# Edits to a minibinder against a bacterial NifU-domain protein

The target is a bacterial NIF system FeS cluster assembly NifU N-terminal domain-containing protein.

Target sequence: MVSDELNEMYEEIVMDHYHNPRNTEFLSKPDYEVEKNNPFCGDEIKLQISLDQNQKIVVSVTGRGCAISQASGSLMAEKINLLPYKELQSNVDLFRKLIRDEMLSEEELDLLGDVSALSGVRKFPVRIKCAMLSWVALEEIIKKNN

Starting binder sequence: NPEPDWEALDEALSVLPEEKRTIPRFIARRLRAADVQRVIDAAREARRAGKSDEEIAAAVVEVLFRAFKEAYRRRRGRRQ

All structures and binding effects described here are computed, not measured.

Step 1. For F26R, R29E and F68E together, the predicted effect on binding is strongly unfavorable. In the parent, here the starting design, Phe26 rests on target Leu109, Asp110 and Gly113, Arg29 forms salt bridges with target Glu106 and Asp110, and Phe68 meets target Met9. The variant cannot be placed reliably. Charging two aromatic positions and facing acids with a glutamate could each contribute.

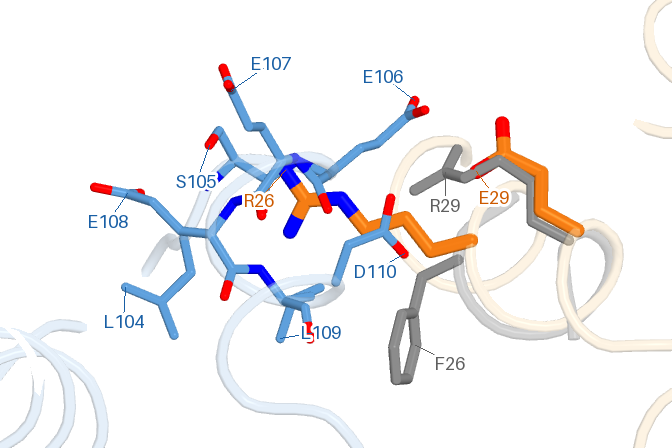
F26R and R29E are overlaid on the parent's pose near target Glu106, Leu109 and Asp110, with old side chains gray, new ones orange and target residues blue. Dashes in these pictures mark polar contacts in a single prediction; the text goes by what most predictions agree on, which may be fewer bonds.

Step 2. With R25K, R30V and Q80K, binding is expected to be much looser than the parent's. Binder Arg25 and Arg30 pair with target Glu106 and Asp114, respectively, while the terminal Gln80 only grazes the target. No dependable pose emerges for the variant. Valine cannot keep a salt bridge, although that loss is not tested alone.

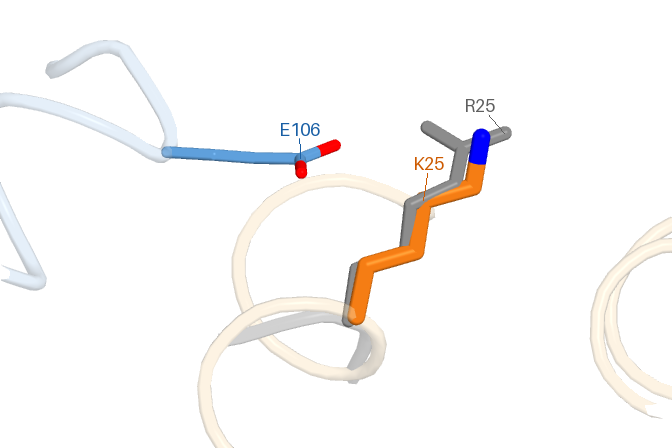
R25K is overlaid on the parent's pose beside target Glu106.

Step 3. R29P gives a worse predicted binder. From helix 2, Arg29 pairs with target Glu106 and Asp110 and hydrogen-bonds to the Glu106 backbone. Proline can do neither and tends to distort helices, which may be why the variant's placement is uncertain.

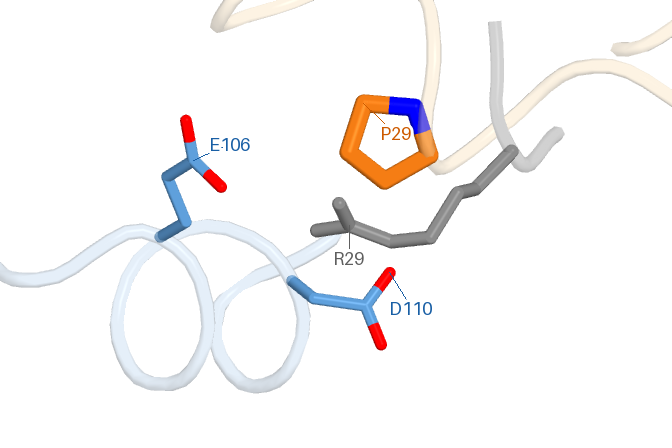
R29P is shown with target Glu106 and Asp110.

Step 4. The edit K69R is computed to stabilize binding, and the variant becomes the parent. In helix 4, Lys69 pairs with target Glu8 and lies against Glu12. Arg69 instead pairs with target Glu5 and touches Met9, as binder Tyr72 now does too. Arginine's greater reach may help it engage an acid while covering nonpolar surface.

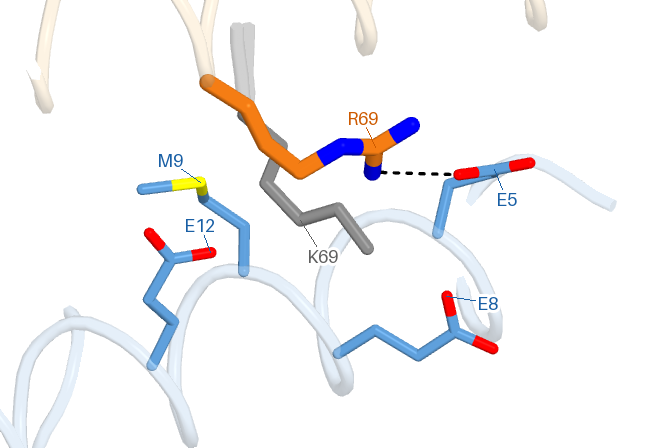
K69R is shown with target Glu5, Glu8, Met9 and Glu12.

Step 5. R69Y modifies the binder, and its predicted affinity falls sharply. The parent's Arg69 engages target Glu5 and Met9, whereas the variant has no reliable pose. Tyrosine cannot replace the salt bridge, suggesting that positive charge matters beside this acidic helix.

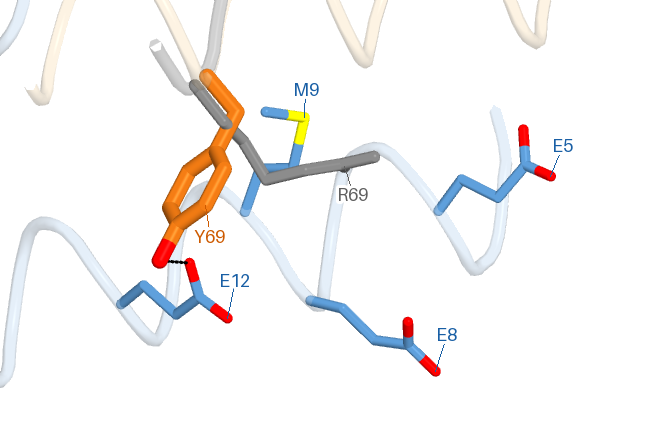
R69Y is shown with target Glu5, Glu8, Met9 and Glu12.

Step 6. For F65Y, the computed binding verdict is unfavorable. Phe65, in helix 4, contacts target Val2, Glu5 and Leu6, and Tyr65 keeps only the latter two. Binder Ile23, Arg30 and Val61 also lose packing against target Leu6, Gly113 and Met1, respectively. In this parent, the added hydroxyl may fit poorly against the target's nonpolar N-terminal residues.

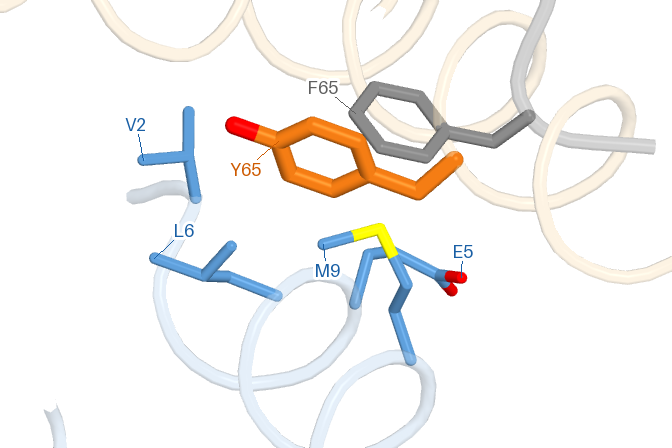
F65Y is shown with target Val2, Glu5, Leu6 and Met9.

Step 7. With R73H, modelled binding is about the same as the parent's, and the edit is not kept. A salt bridge from helix 4 to target Glu12 becomes a hydrogen bond, while binder Thr22 and Arg25 lose packing against target Glu106. A polar partner for Glu12 appears sufficient at this position.

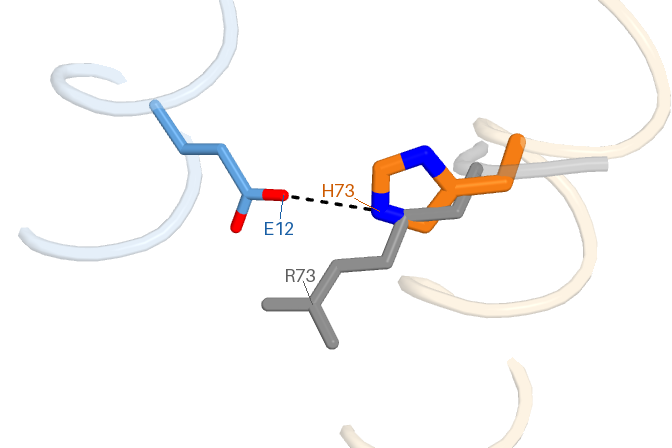
R73H is shown with target Glu12.

Step 8. A67V gives a better predicted binder and is carried forward. Neither side chain at this helix 4 position touches the target consistently. Elsewhere, binder Ile27, Arg29 and Arg30 gain packing against target Met9, Asp110 and Asp114, respectively. Binder Arg69 and Tyr72 leave Met9, and Arg25 loses packing against target Glu106. The effect is presumably indirect, and the contacts do not establish its cause.

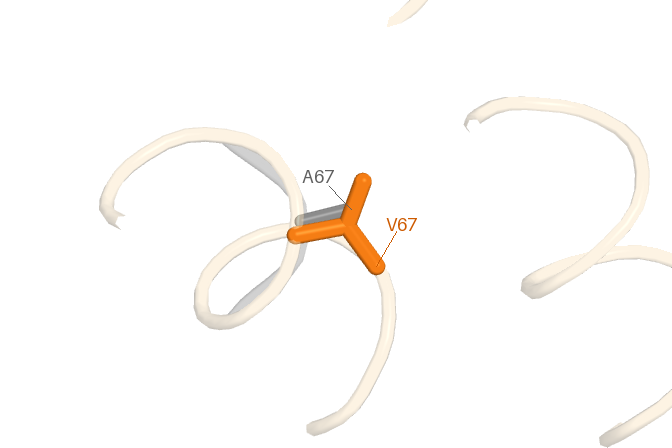
A67V is shown with no target residue near enough to draw.

Step 9. The combination of I23M, F68L and R75K is computed to destabilize binding greatly. In the parent, loop residue Ile23 sits against target Val2 and Leu6, Phe68 covers target Met9, and Arg75 pairs with target Asp114. The variant lacks a trustworthy pose. Each edit preserves chemical class, so shape may matter, but none can be singled out.

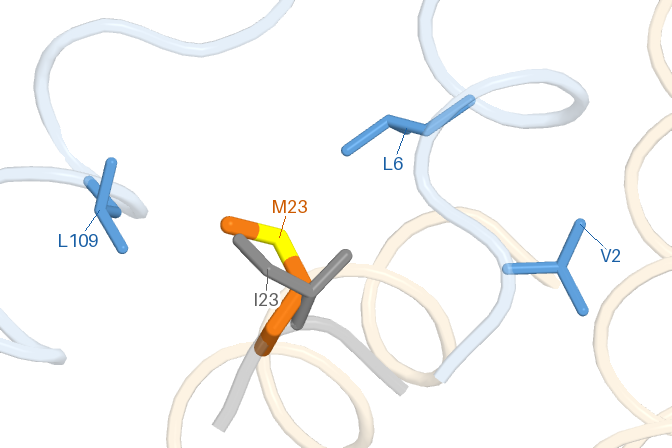
I23M is shown with target Val2, Leu6 and Leu109.

Step 10. F65Y is applied again, now alongside Val67, and predicted affinity falls steeply. Phe65 touches target Val2, Glu5, Leu6 and Met9, while Tyr65 reaches only Glu5 and Leu6. Binder Pro24, Arg30 and Val61 also lose packing against target Val2, Asp114 and Met1, respectively. As in step 6, the hydroxyl seems to disturb the fit near the target's N-terminus.

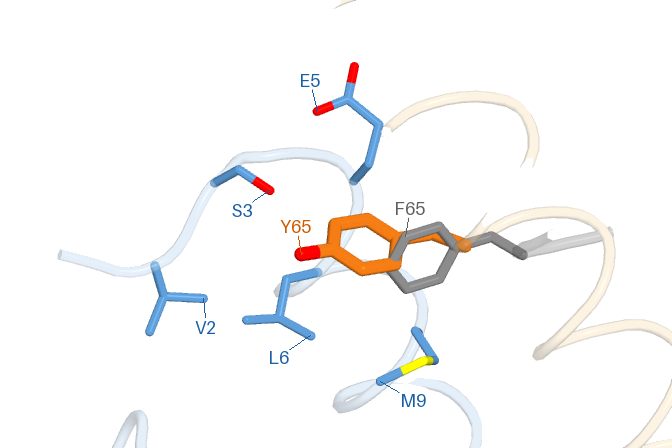
F65Y is shown with target Val2, Ser3, Glu5, Leu6 and Met9.

Step 11. For I23Q, A57L and F65R, the binding prediction is strongly unfavorable. Binder Gln23 trades target Val2 for Ser3 while keeping Leu6, and binder Leu57 picks up Val2. Arg65 pairs with target Glu8 and retains Met9, but gives up Val2, Glu5 and Leu6. The salt bridge from binder Arg25 to target Glu106 also disappears. The new contacts apparently do not offset these losses.

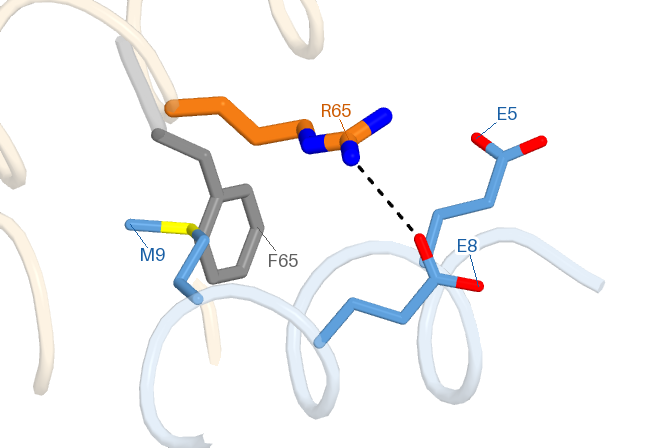
F65R is shown near target Glu5, Glu8 and Met9, with the parent overlaid on the new pose.

Step 12. With F26H, F65Y and R76E, binding is expected to be tighter, and all three edits enter the parent. His26 keeps the phenylalanine's contact with target Leu109 and replaces packing against Asp110 and Gly113 with hydrogen bonds to Asp110, including its backbone. Tyr65 loses target Val2 but this time retains Met9. Binder position 76 exchanges a salt bridge with target Asp16 for one with Arg22, although its new negative charge lies near target Asp16, Glu78 and Asp114. Since F65Y alone fares worse twice, the other edits probably outweigh or accommodate it.

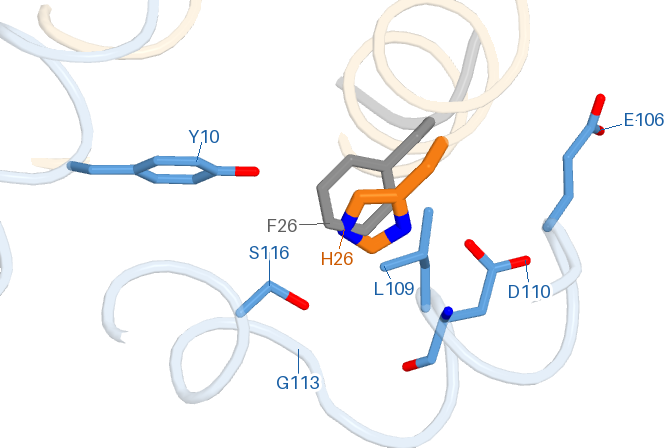
F26H is shown with target residues including Leu109, Asp110 and Gly113.

Step 13. E62P, L64M and R75K give a better predicted binder, which becomes the parent. Arg75 pairs only with target Asp114, whereas Lys75 reaches both Glu78 and Asp114. Binder Glu62 only brushes target Glu5, and neither Pro62 nor Met64 makes a lasting contact. The pose shifts: binder Lys20 pairs with target Glu5, and binder Pro24 and Arg25 settle against target Leu6 and Asp110, while binder Thr22, Ile23 and His26 lose packing. The added salt bridges may help, but the gain cannot be assigned to one edit.

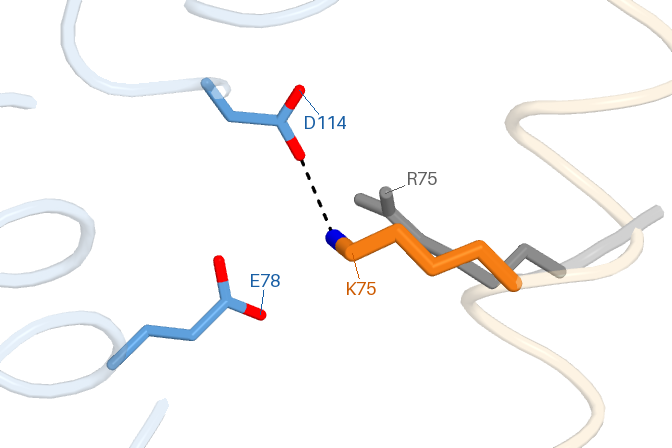
R75K is shown with target Glu78 and Asp114.

Step 14. The set P24I, I27M and R69K is computed to be strongly destabilizing for binding. Binder Ile24 keeps the contact with target Leu6, and Met27 lies against target Met9 and Tyr10. Lys69 still touches target Glu12 but loses both the salt bridge to it and the Met9 contact. As the pose moves, binder Arg73 pairs with Glu12, but Lys20 loses its salt bridge and Arg25 its packing. The result agrees with the preference for Arg69 in step 4, without isolating it.

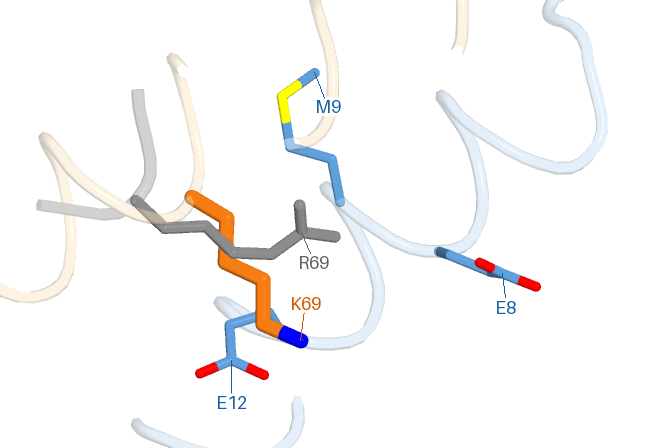
R69K is shown with target Glu8, Met9 and Glu12.

Step 15. K20Y, R25A and Y65E modify the binder, and its modelled affinity drops markedly. The parent's Lys20 and Arg25 pair with target Glu5 and Glu106, and its Tyr65 covers target Glu5, Leu6 and Met9. The variant has no credible placement. Removing two positive charges and replacing a ring with an acid probably suits this acidic surface poorly.

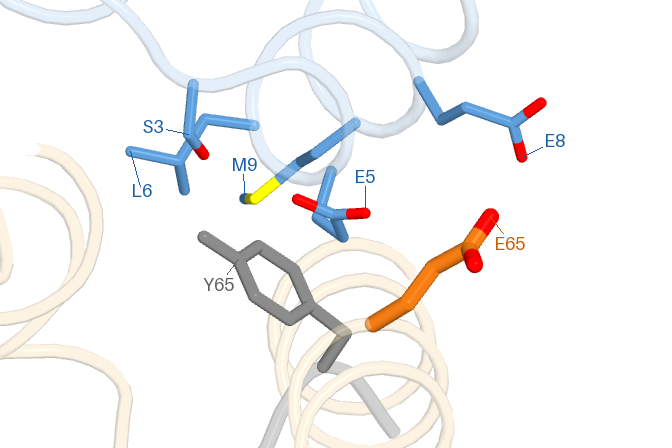
Y65E is shown with target Ser3, Glu5, Leu6, Glu8 and Met9.

Step 16. For R29K, the predicted effect on binding is neutral, so the parent stays. Lys29 preserves the arginine's salt bridge with target Asp110 and also rests against that residue. Either positive side chain appears to serve.

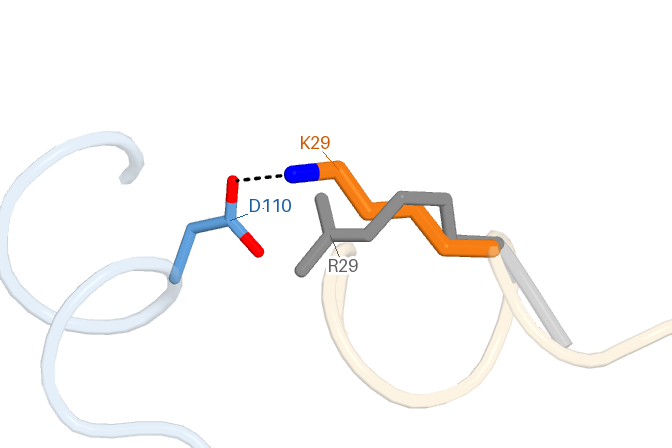
R29K is shown with target Asp110.

The best design comes from step 13 and is predicted to bind far better than the start, with a confidently modelled interface. It carries F26H, E62P, L64M, F65Y, A67V, K69R, R75K and R76E.

Final binder sequence: NPEPDWEALDEALSVLPEEKRTIPRHIARRLRAADVQRVIDAAREARRAGKSDEEIAAAVVPVMYRVFREAYRRKEGRRQ

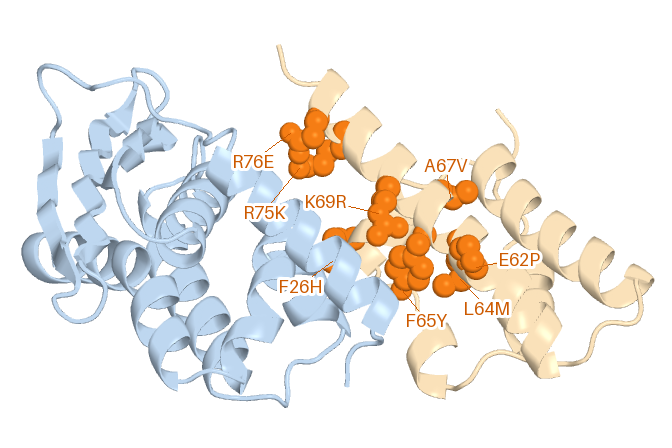
The final complex has the target in pale blue and the binder in pale orange, with side chains that differ from the start as orange spheres.

The predictions favor a binder that covers the target's nonpolar patch at Leu6, Met9 and Ile13 with aromatic residues at positions 65, 68 and 72. Phenylalanine is preferred at 65 when that position changes alone, and tyrosine is kept only alongside His26 and Glu76, which reach target Asp110 and Arg22. Valine is favored over alanine at binder position 67, despite lacking steady contact.

Around the patch, the predictions favor positive side chains at binder positions 20, 25, 29, 30, 69 and 75, facing target Glu5, Glu106, Asp110, Asp114, Glu12 and Glu78, respectively. Arginine is preferred at 69, either arginine or lysine serves at 29, and histidine is tolerated at 73. They disfavor proline at 29 and tyrosine at 69. On the less direct evidence of combined edits, they also disfavor charged residues at 65 or 68 and the removal of positive charge from helix 2.